Client: The target is a DUF2634 domain-containing protein from Carboxydocella sp. ULO1: IYSTDYGTEIEQALSQKTRRTLEAELERAITESLLADLRTERVTDYAFEWEGDVVKVSFTAVPVIGPPERMEV

The starting minibinder is: PEILFNAYIRLVKKEEIEEAKKILEEEEIGGSSHSIEIDENGNIIFVYVEADSSEEFVLELAEKIAKAVIKIFEKLKN

Co-folded model of the target and the binder:
């Protein structure tokens, strides 16, 4: 089970799984780091764009307006 | 692998863009292959080029970018 065709199909499937895992880890790492500070209200609009081995990571960090108190309603 | 970060900051006023640029320069987030730009709309664009594709390094860079954004929140007033 060492044929070139077999390895190529497996590598493509693993590569897509690895990309999804990295995207989730990046989203989690960025969100947790930003939300750990009371000045961050939310992190939204995550987008990931791949070109070969280059990943473009986009996100929006929304600051709390005013005091760092939250109002529930 | 190369990594391009776009960090959008809501509510950054146009007059605060120059101050945000100074804050980013003071943070010195990257090594020798970095650039940090703020476009006309207040979007922070981190360009970080690294030959090492370690997942741990990519996550570490993400944390540094998040801390830089927090520094901007801390210094800017809305």
């Amino acid at each position: 089970i060492y044929s070139t065709d077999y390895g190529t199909e497996i590598e493509q499937a693993l590569s897509q799984k690895t990309r999804r895992t990295l995207e989730a880890e990046l989203e989690r790492a960025i969100t947790e780091s930003l939300l750990a500070d009371l000045r961050t209200e939310r992190v939204t609009d995550y987008a990931f764009e791949w070109e070969g081995d280059v990943v473009k990571v986009s996100f929006t960090a929304v600051p709390v307006i005013g005091p760092p108190e939250r109002m529930e309603v | 692998p190369e990594i391009l970060f776009n960090a959008y900051i809501r509510l950054v006023k146009k007059e605060e863009i120059e101050e945000a640029k100074k804050i980013l320069e003071e943070e010195e987030i990257g090594g020798s292959s970095h650039s940090i730009e703020i476009d006309e709309n207040g979007n922070i664009i981190f360009v970080y080029v690294e030959a090492d594709s370690s997942e741990e390094f990519v996550l570490e860079l993400a944390e540094k970018i998040a801390k830089a954004v927090i520094k901007i929140f801390e210094k800017l007033k809305n």

Consultant: All structures and binding effects here are computed, and would need confirming by experiment.

Client: Gain, loss or no change from editing the binder's glutamate 2 to glycine, asparagine 6 to valine and arginine 10 to proline?

Consultant: A predicted gain, making this the running best. The binder's first strand pairs with a target strand through backbone hydrogen bonds, and Gly2 extends that pairing to target Asp53. Val6, a natural strand former, adds packing against target Lys56. Pro10 gives up a backbone bond to target Ala61 but reaches target Pro63. Any of the three could be responsible.

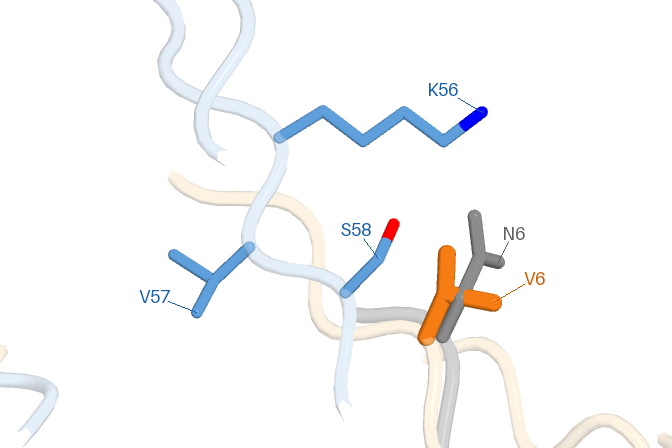
Asparagine 6 to valine beside target Lys56, Val57 and Ser58, with the old side chain gray, the new one orange and target residues blue. Only one of the repeated predictions is pictured each time, with dashes for its possible hydrogen bonds; only those that persist from model to model count as bonds in the text.

Client: What is the net effect of proline 1 to aspartate, isoleucine 70 to glycine and lysine 77 to glutamate?

Consultant: A large predicted loss. Asp1 gains a backbone bond to target Asp53 and Glu77 a salt bridge to target Arg39, but Gly70 loses isoleucine's packing on target Leu34 and Asp37. Glycine may also destabilize the binder's second helix, where it sits.

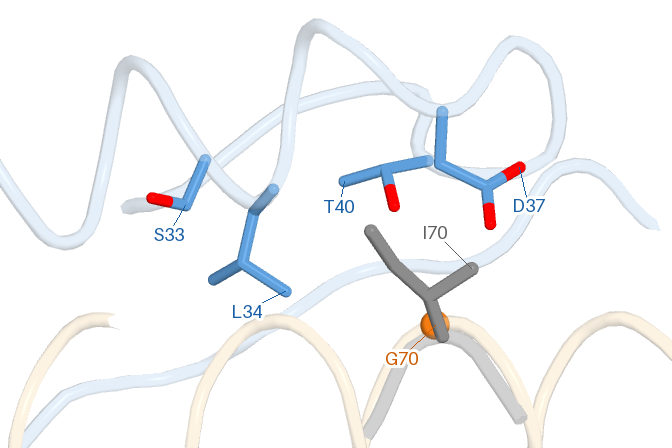
Isoleucine 70 to glycine near target Ser33, Leu34, Asp37 and Thr40.

Client: Would valine 6 to threonine, leucine 59 to valine and isoleucine 70 to leucine be worth keeping?

Consultant: Not especially; predicted binding barely changes, so the running best stands. Leu70 preserves isoleucine's contacts. Thr6 lets go of target Lys56, and the shorter Val59 only grazes target Leu22, Glu25 and Leu26, with little apparent net cost.

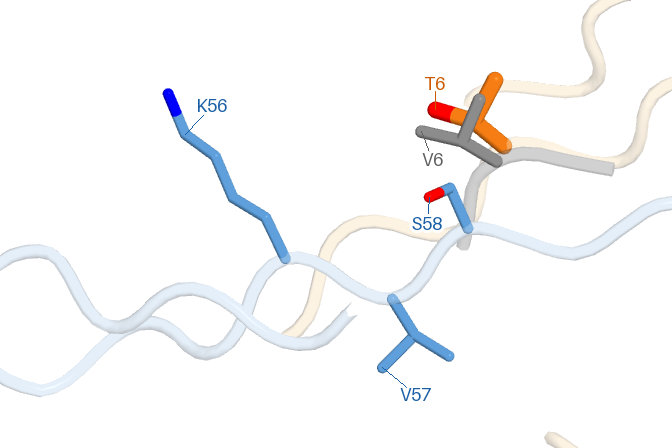
Valine 6 to threonine beside target Lys56, Val57 and Ser58.

Client: Is binding gained or reduced with leucine 4 to arginine, alanine 66 to asparagine and isoleucine 70 to alanine?

Consultant: Neither, by prediction, and the edits are set aside. Arg4 keeps leucine's backbone bonds and packing on target Lys56. The binder shifts position: Ala70 loses steady contact, while Asn66 trades packing on target Ser33 and Leu34 for a hydrogen bond to target Asp37, which may compensate.

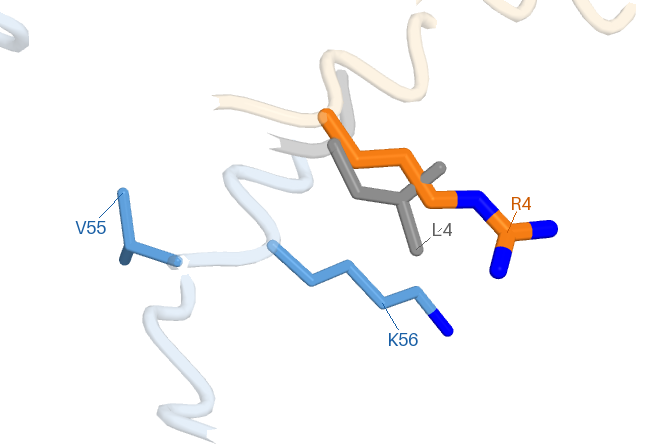
Leucine 4 to arginine beside target Val55 and Lys56.

Client: Will leucine 4 to phenylalanine, glutamate 74 to asparagine and lysine 77 to arginine let the binder engage more strongly?

Consultant: No, less strongly in the prediction. Phe4 adds packing on target Val54, Arg77 bonds to the backbone of target Val64 and Gly66, and Asn74 hydrogen-bonds to target Arg39. Those contacts don't explain a loss, though removing a negative charge and bringing a positive one against that arginine might.

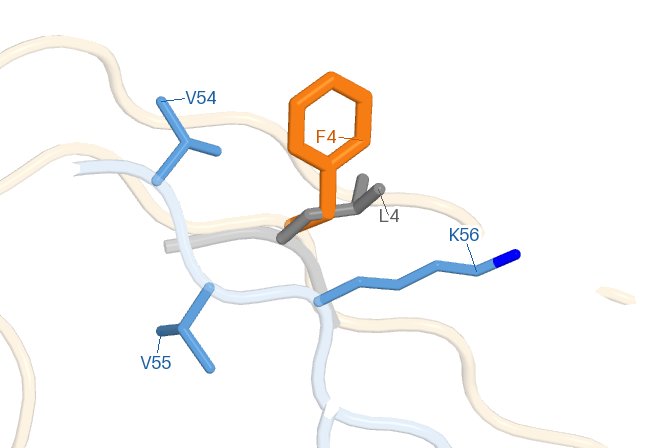
Leucine 4 to phenylalanine beside target Val54, Val55 and Lys56.

Client: Gain, loss or no change from proline 1 to serine, isoleucine 3 to valine and valine 58 to alanine?

Consultant: A computed gain, and the new running best. Ser1 and Ala58 only brush the target, like their predecessors. Val3 keeps target Val55 but releases target Leu26 and Val57, while binder Phe5 picks up Val57. Smaller side chains may let the surfaces settle together, but the contacts give no clear cause.

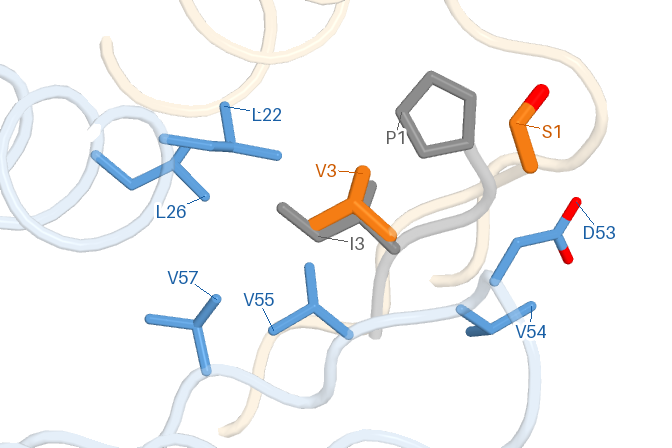
Isoleucine 3 to valine and proline 1 to serine, with target Leu22, Leu26, Asp53, Val54, Val55 and Val57.

Client: What is the net effect of serine 1 to proline, tyrosine 8 to aspartate and leucine 59 to phenylalanine?

Consultant: A net loss in predicted binding. Pro1 still just grazes target Asp53, and Phe59 on the binder adds contact with target Leu22. Asp8 retains the backbone bonds to target Phe59 and Ala61 and the packing on target Thr60. The contacts reveal little, but aspartate is a much poorer strand former than tyrosine.

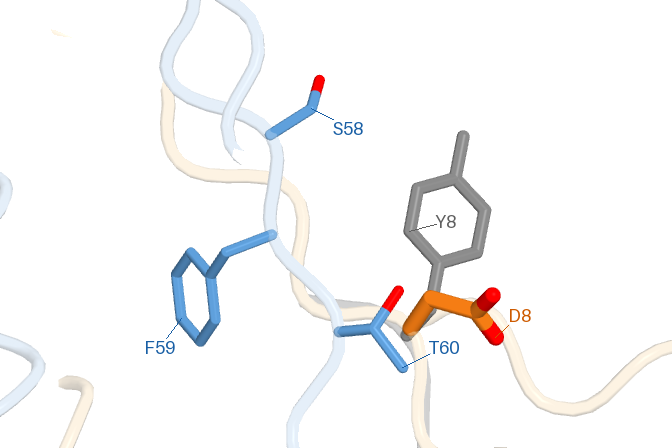
Tyrosine 8 to aspartate beside target Ser58, Phe59 and Thr60.

Client: If phenylalanine 5 to methionine, tyrosine 8 to asparagine and glutamate 74 to aspartate were adopted, would they be worth keeping?

Consultant: No, modelled binding declines. Phe5 rests against target Leu26, Ile30 and Val57, a hydrophobic patch that Met5 hardly reaches. Asn8 adds a hydrogen bond to the backbone of target Phe59, and Asp74 preserves the salt bridge to target Arg39. Losing the aromatic rings may outweigh the extra bond.

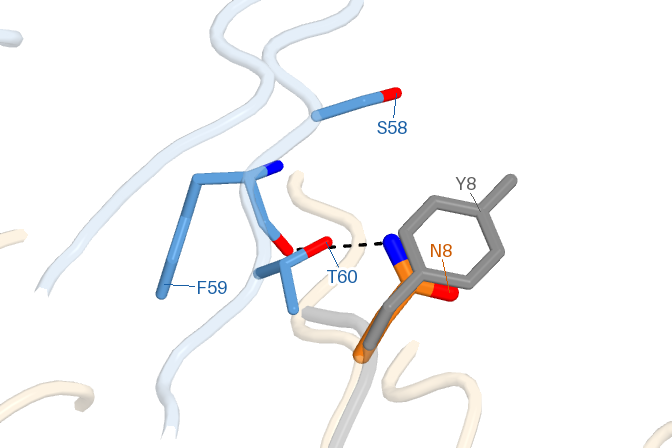
Tyrosine 8 to asparagine beside target Ser58, Phe59 and Thr60.

Client: Is binding gained or reduced with glycine 2 to tryptophan, valine 3 to asparagine and tyrosine 8 to valine?

Consultant: Sharply reduced in the prediction, with no reliable placement of the binder, so the new contacts are unknown. All three positions lie on the pairing strand. Tryptophan could crowd its start, and asparagine puts a polar group where valine met target Val55.

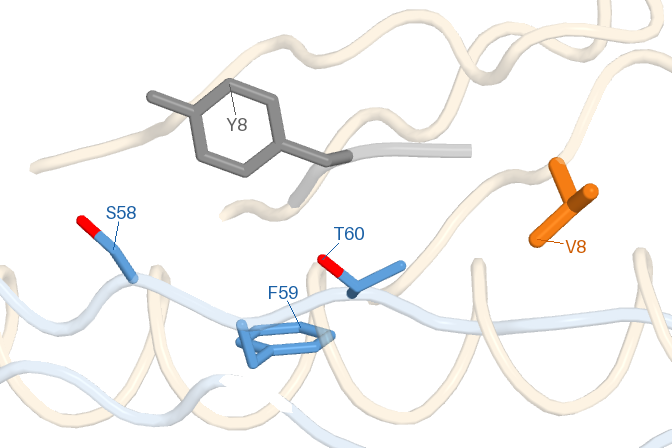
Tyrosine 8 to valine, laid onto the earlier design's pose, beside target Ser58, Phe59 and Thr60.

Client: Will valine 6 to serine, tyrosine 8 to leucine and isoleucine 70 to asparagine give stronger engagement?

Consultant: No, it is expected to be weaker. The strand's backbone bonds survive, but Ser6 no longer packs on target Lys56, nor Leu8 on target Thr60. Asn70 keeps isoleucine's contacts and bonds to the backbone of target Ser33. Thinner packing along the strand is a plausible cause.

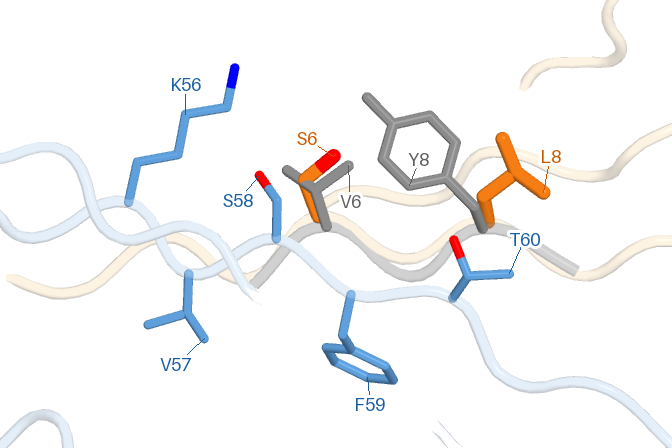
Valine 6 to serine and tyrosine 8 to leucine along target Lys56 through Thr60.

Client: Gain, loss or no change from leucine 11 to tryptophan, glutamate 63 to alanine and phenylalanine 73 to tryptophan?

Consultant: A predicted loss. Phe73 nestles among target Arg39, Thr40, Ala61 and Pro63, whereas Trp73 loses Thr40 and Ala61, suggesting a poorer fit for the larger ring. Trp11 leaves target Ile65 for Pro63 and a bond to the Ala61 backbone. Binder position 63 stays peripheral.

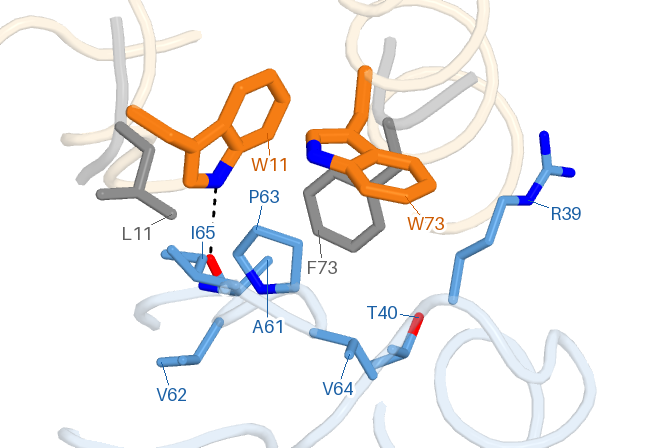
Phenylalanine 73 to tryptophan and leucine 11 to tryptophan, with target Arg39, Thr40 and Ala61 through Ile65.

Client: What is the net effect of alanine 7 to valine, isoleucine 65 to valine and lysine 77 to asparagine?

Consultant: A net gain in computed binding, so this becomes the running best. Val7 packs on target Phe59 as alanine did, with a branched side chain better suited to a strand, while binder Val65 still only skims that ring. Asn77 meets target Ile65, where lysine had no steady contact. Binder Lys13 also reaches target Pro68, though Phe5 and Val6 lose some packing. No single edit can be credited.

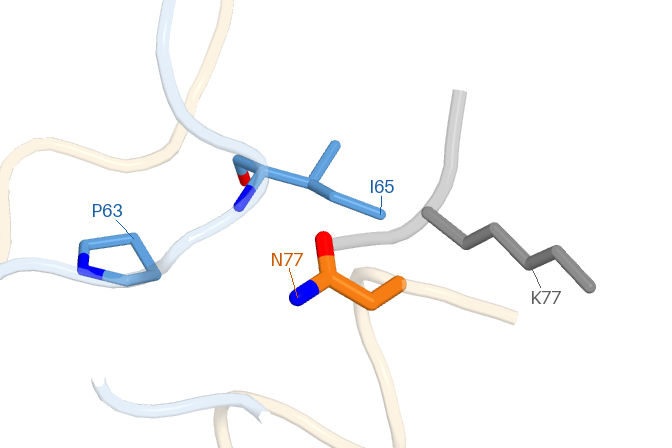
Lysine 77 to asparagine near target Pro63 and Ile65.

Client: Would tyrosine 8 to threonine, leucine 76 to isoleucine and asparagine 78 to glutamine be worth adopting?

Consultant: No, predicted binding falls. Thr8 keeps tyrosine's contacts, Ile76 gains target Ile65, and Gln78 stays clear of the target. However, binder Leu11 and Lys13 slip off target Pro63 and Pro68, which may matter. Threonine favors strands, so strand preference alone seems not to explain position 8.

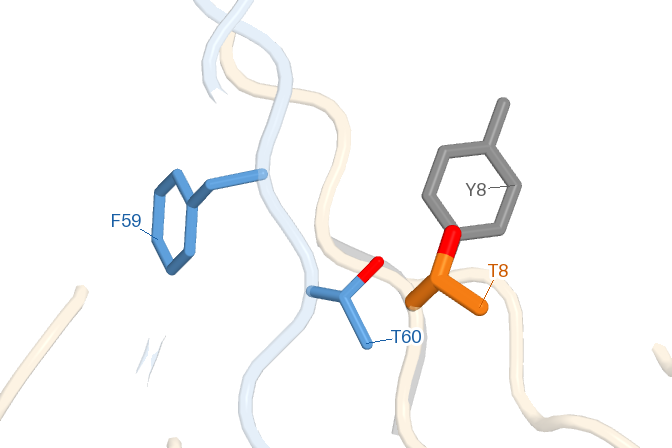
Tyrosine 8 to threonine beside target Phe59 and Thr60.

Client: Is binding gained or reduced with valine 12 to leucine, glutamate 16 to arginine and asparagine 41 to lysine?

Consultant: Reduced, according to the prediction. These are loop positions; Val12 only brushed target Pro67, and none of the replacements makes steady contact. Binder Lys13 loses target Pro68 while Phe5 regains target Ile30. The cause is unclear and may be indirect.

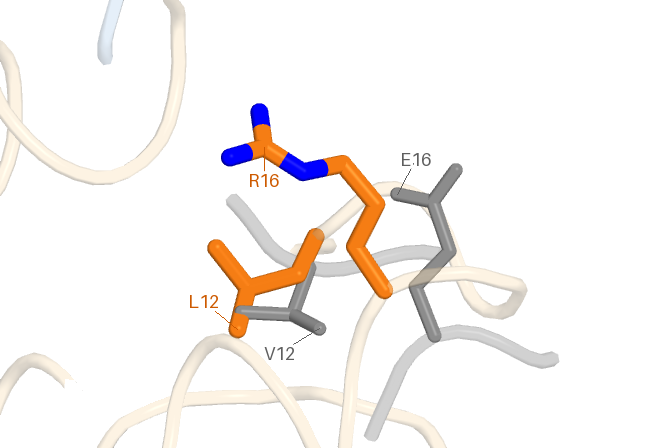
Valine 12 to leucine and glutamate 16 to arginine, with no target residue close enough to be drawn.

Client: Will phenylalanine 5 to tryptophan, tyrosine 8 to threonine and glutamate 16 to arginine let it engage more strongly?

Consultant: No, less strongly as modelled. Trp5 extends from target Val57 to Leu26, Ile30 and Phe59, but Thr8 loses target Thr60, and Arg16 remains out of contact. The latter two edits each appeared in an earlier losing candidate, so tryptophan's own effect is unresolved.

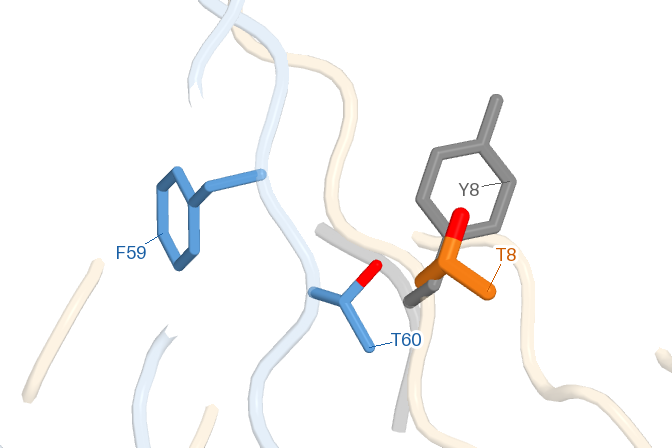
Tyrosine 8 to threonine near target Phe59 and Thr60.

Client: Gain, loss or no change from glycine 2 to serine, valine 6 to threonine and leucine 59 to valine?

Consultant: A computed loss. Ser2 keeps glycine's backbone bonds, Thr6 swaps target Lys56 for Ser58, and Val59 pulls back from target Glu25 and Leu26. Those last two edits were part of a neutral candidate earlier, which casts suspicion on serine, although the surrounding sequence also differs.

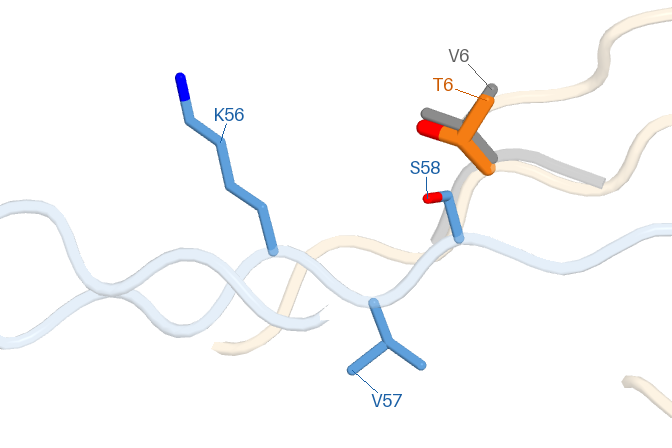
Valine 6 to threonine beside target Lys56, Val57 and Ser58.

Client: What is the net effect of phenylalanine 5 to tyrosine, tyrosine 8 to aspartate and leucine 59 to glutamate?

Consultant: A large loss in predicted binding. Glu59 gives up packing on target Glu25 and Leu26 for a salt bridge to target Arg28. Tyr5 adds target Ile30, bringing a hydroxyl toward a hydrophobic patch. Asp8 keeps tyrosine's contacts, but binder Pro10, Leu11 and Lys13 all lose packing. The added polarity may suit these surfaces poorly.

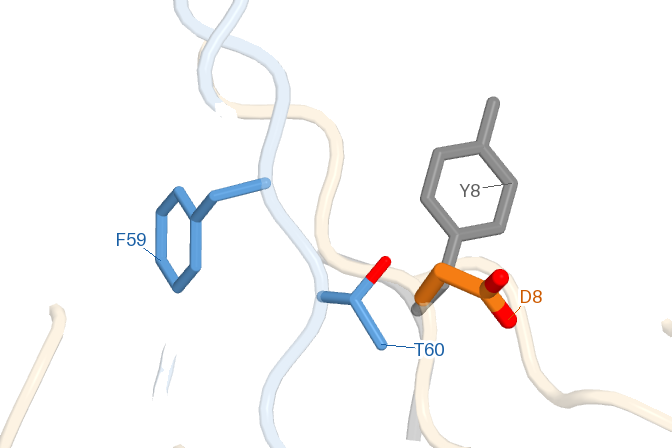
Tyrosine 8 to aspartate beside target Phe59 and Thr60.

Client: Would serine 1 to glutamate, tyrosine 8 to glutamate and phenylalanine 73 to tyrosine be worth keeping?

Consultant: No, predicted binding drops steeply. Glu1 gains a backbone bond to target Asp53 but puts like charges together. Glu8 keeps tyrosine's contacts without its ring. Tyr73 trades packing on target Ala61 for a bond to its backbone, and binder Leu11 loses target Pro63. Charge repulsion may contribute.

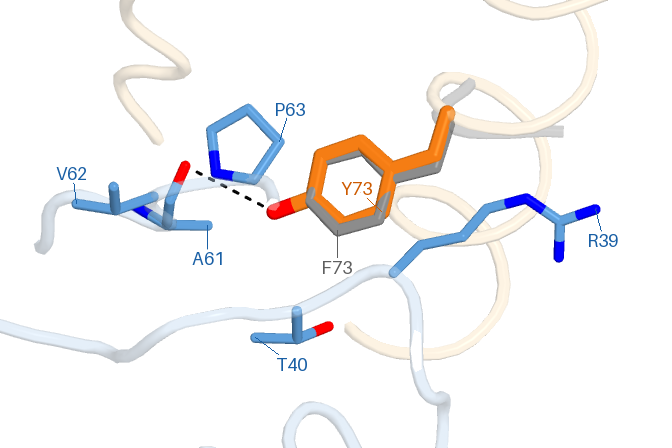
Phenylalanine 73 to tyrosine among target Arg39, Thr40, Ala61, Val62 and Pro63.

Client: Which design is best overall?

Consultant: The one carrying Ser1, Gly2, Val3, Val6, Val7, Pro10, Ala58, Val65 and Asn77. Its modelled interface is confident, and it is predicted to bind far better than the start: SGVLFVVYIPLVKKEEIEEAKKILEEEEIGGSSHSIEIDENGNIIFVYVEADSSEEFALELAEKVAKAVIKIFEKLNN

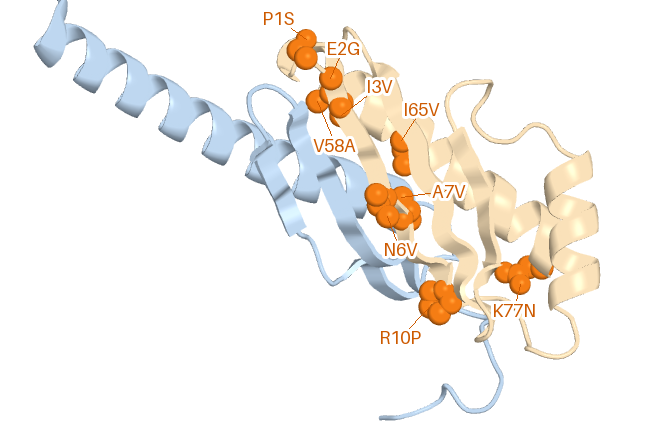
The final complex, with the target pale blue, the binder pale orange and side chains that differ from the start as orange spheres.

Client: What does this target want from a binder?

Consultant: The predictions favor a strand whose positions 2, 4, 6 and 8 pair backbones with the target from Asp53 to Ala61. They favor glycine at 2, valines at 3, 6 and 7, phenylalanine at 5, tyrosine at 8 and proline at 10. Every candidate replacing Tyr8 fared worse, though always alongside other edits.

On the binder's helix, they favor Ala58, Leu59, Ala62, Ala66, Val69 and Ile70 making a nonpolar face against target Leu22, Leu26, Ile30 and Leu34. Phe73 fits between target Arg39 and Pro63, and Asn77 reaches target Ile65.

They lean against acidic residues at binder positions 1, 8 and 59, bulk at 2, glycine at 70 and larger rings at 73. Because edits came in groups, these preferences are inferences, but an extra hydrogen bond or salt bridge repeatedly failed to improve predicted binding when packing was lost.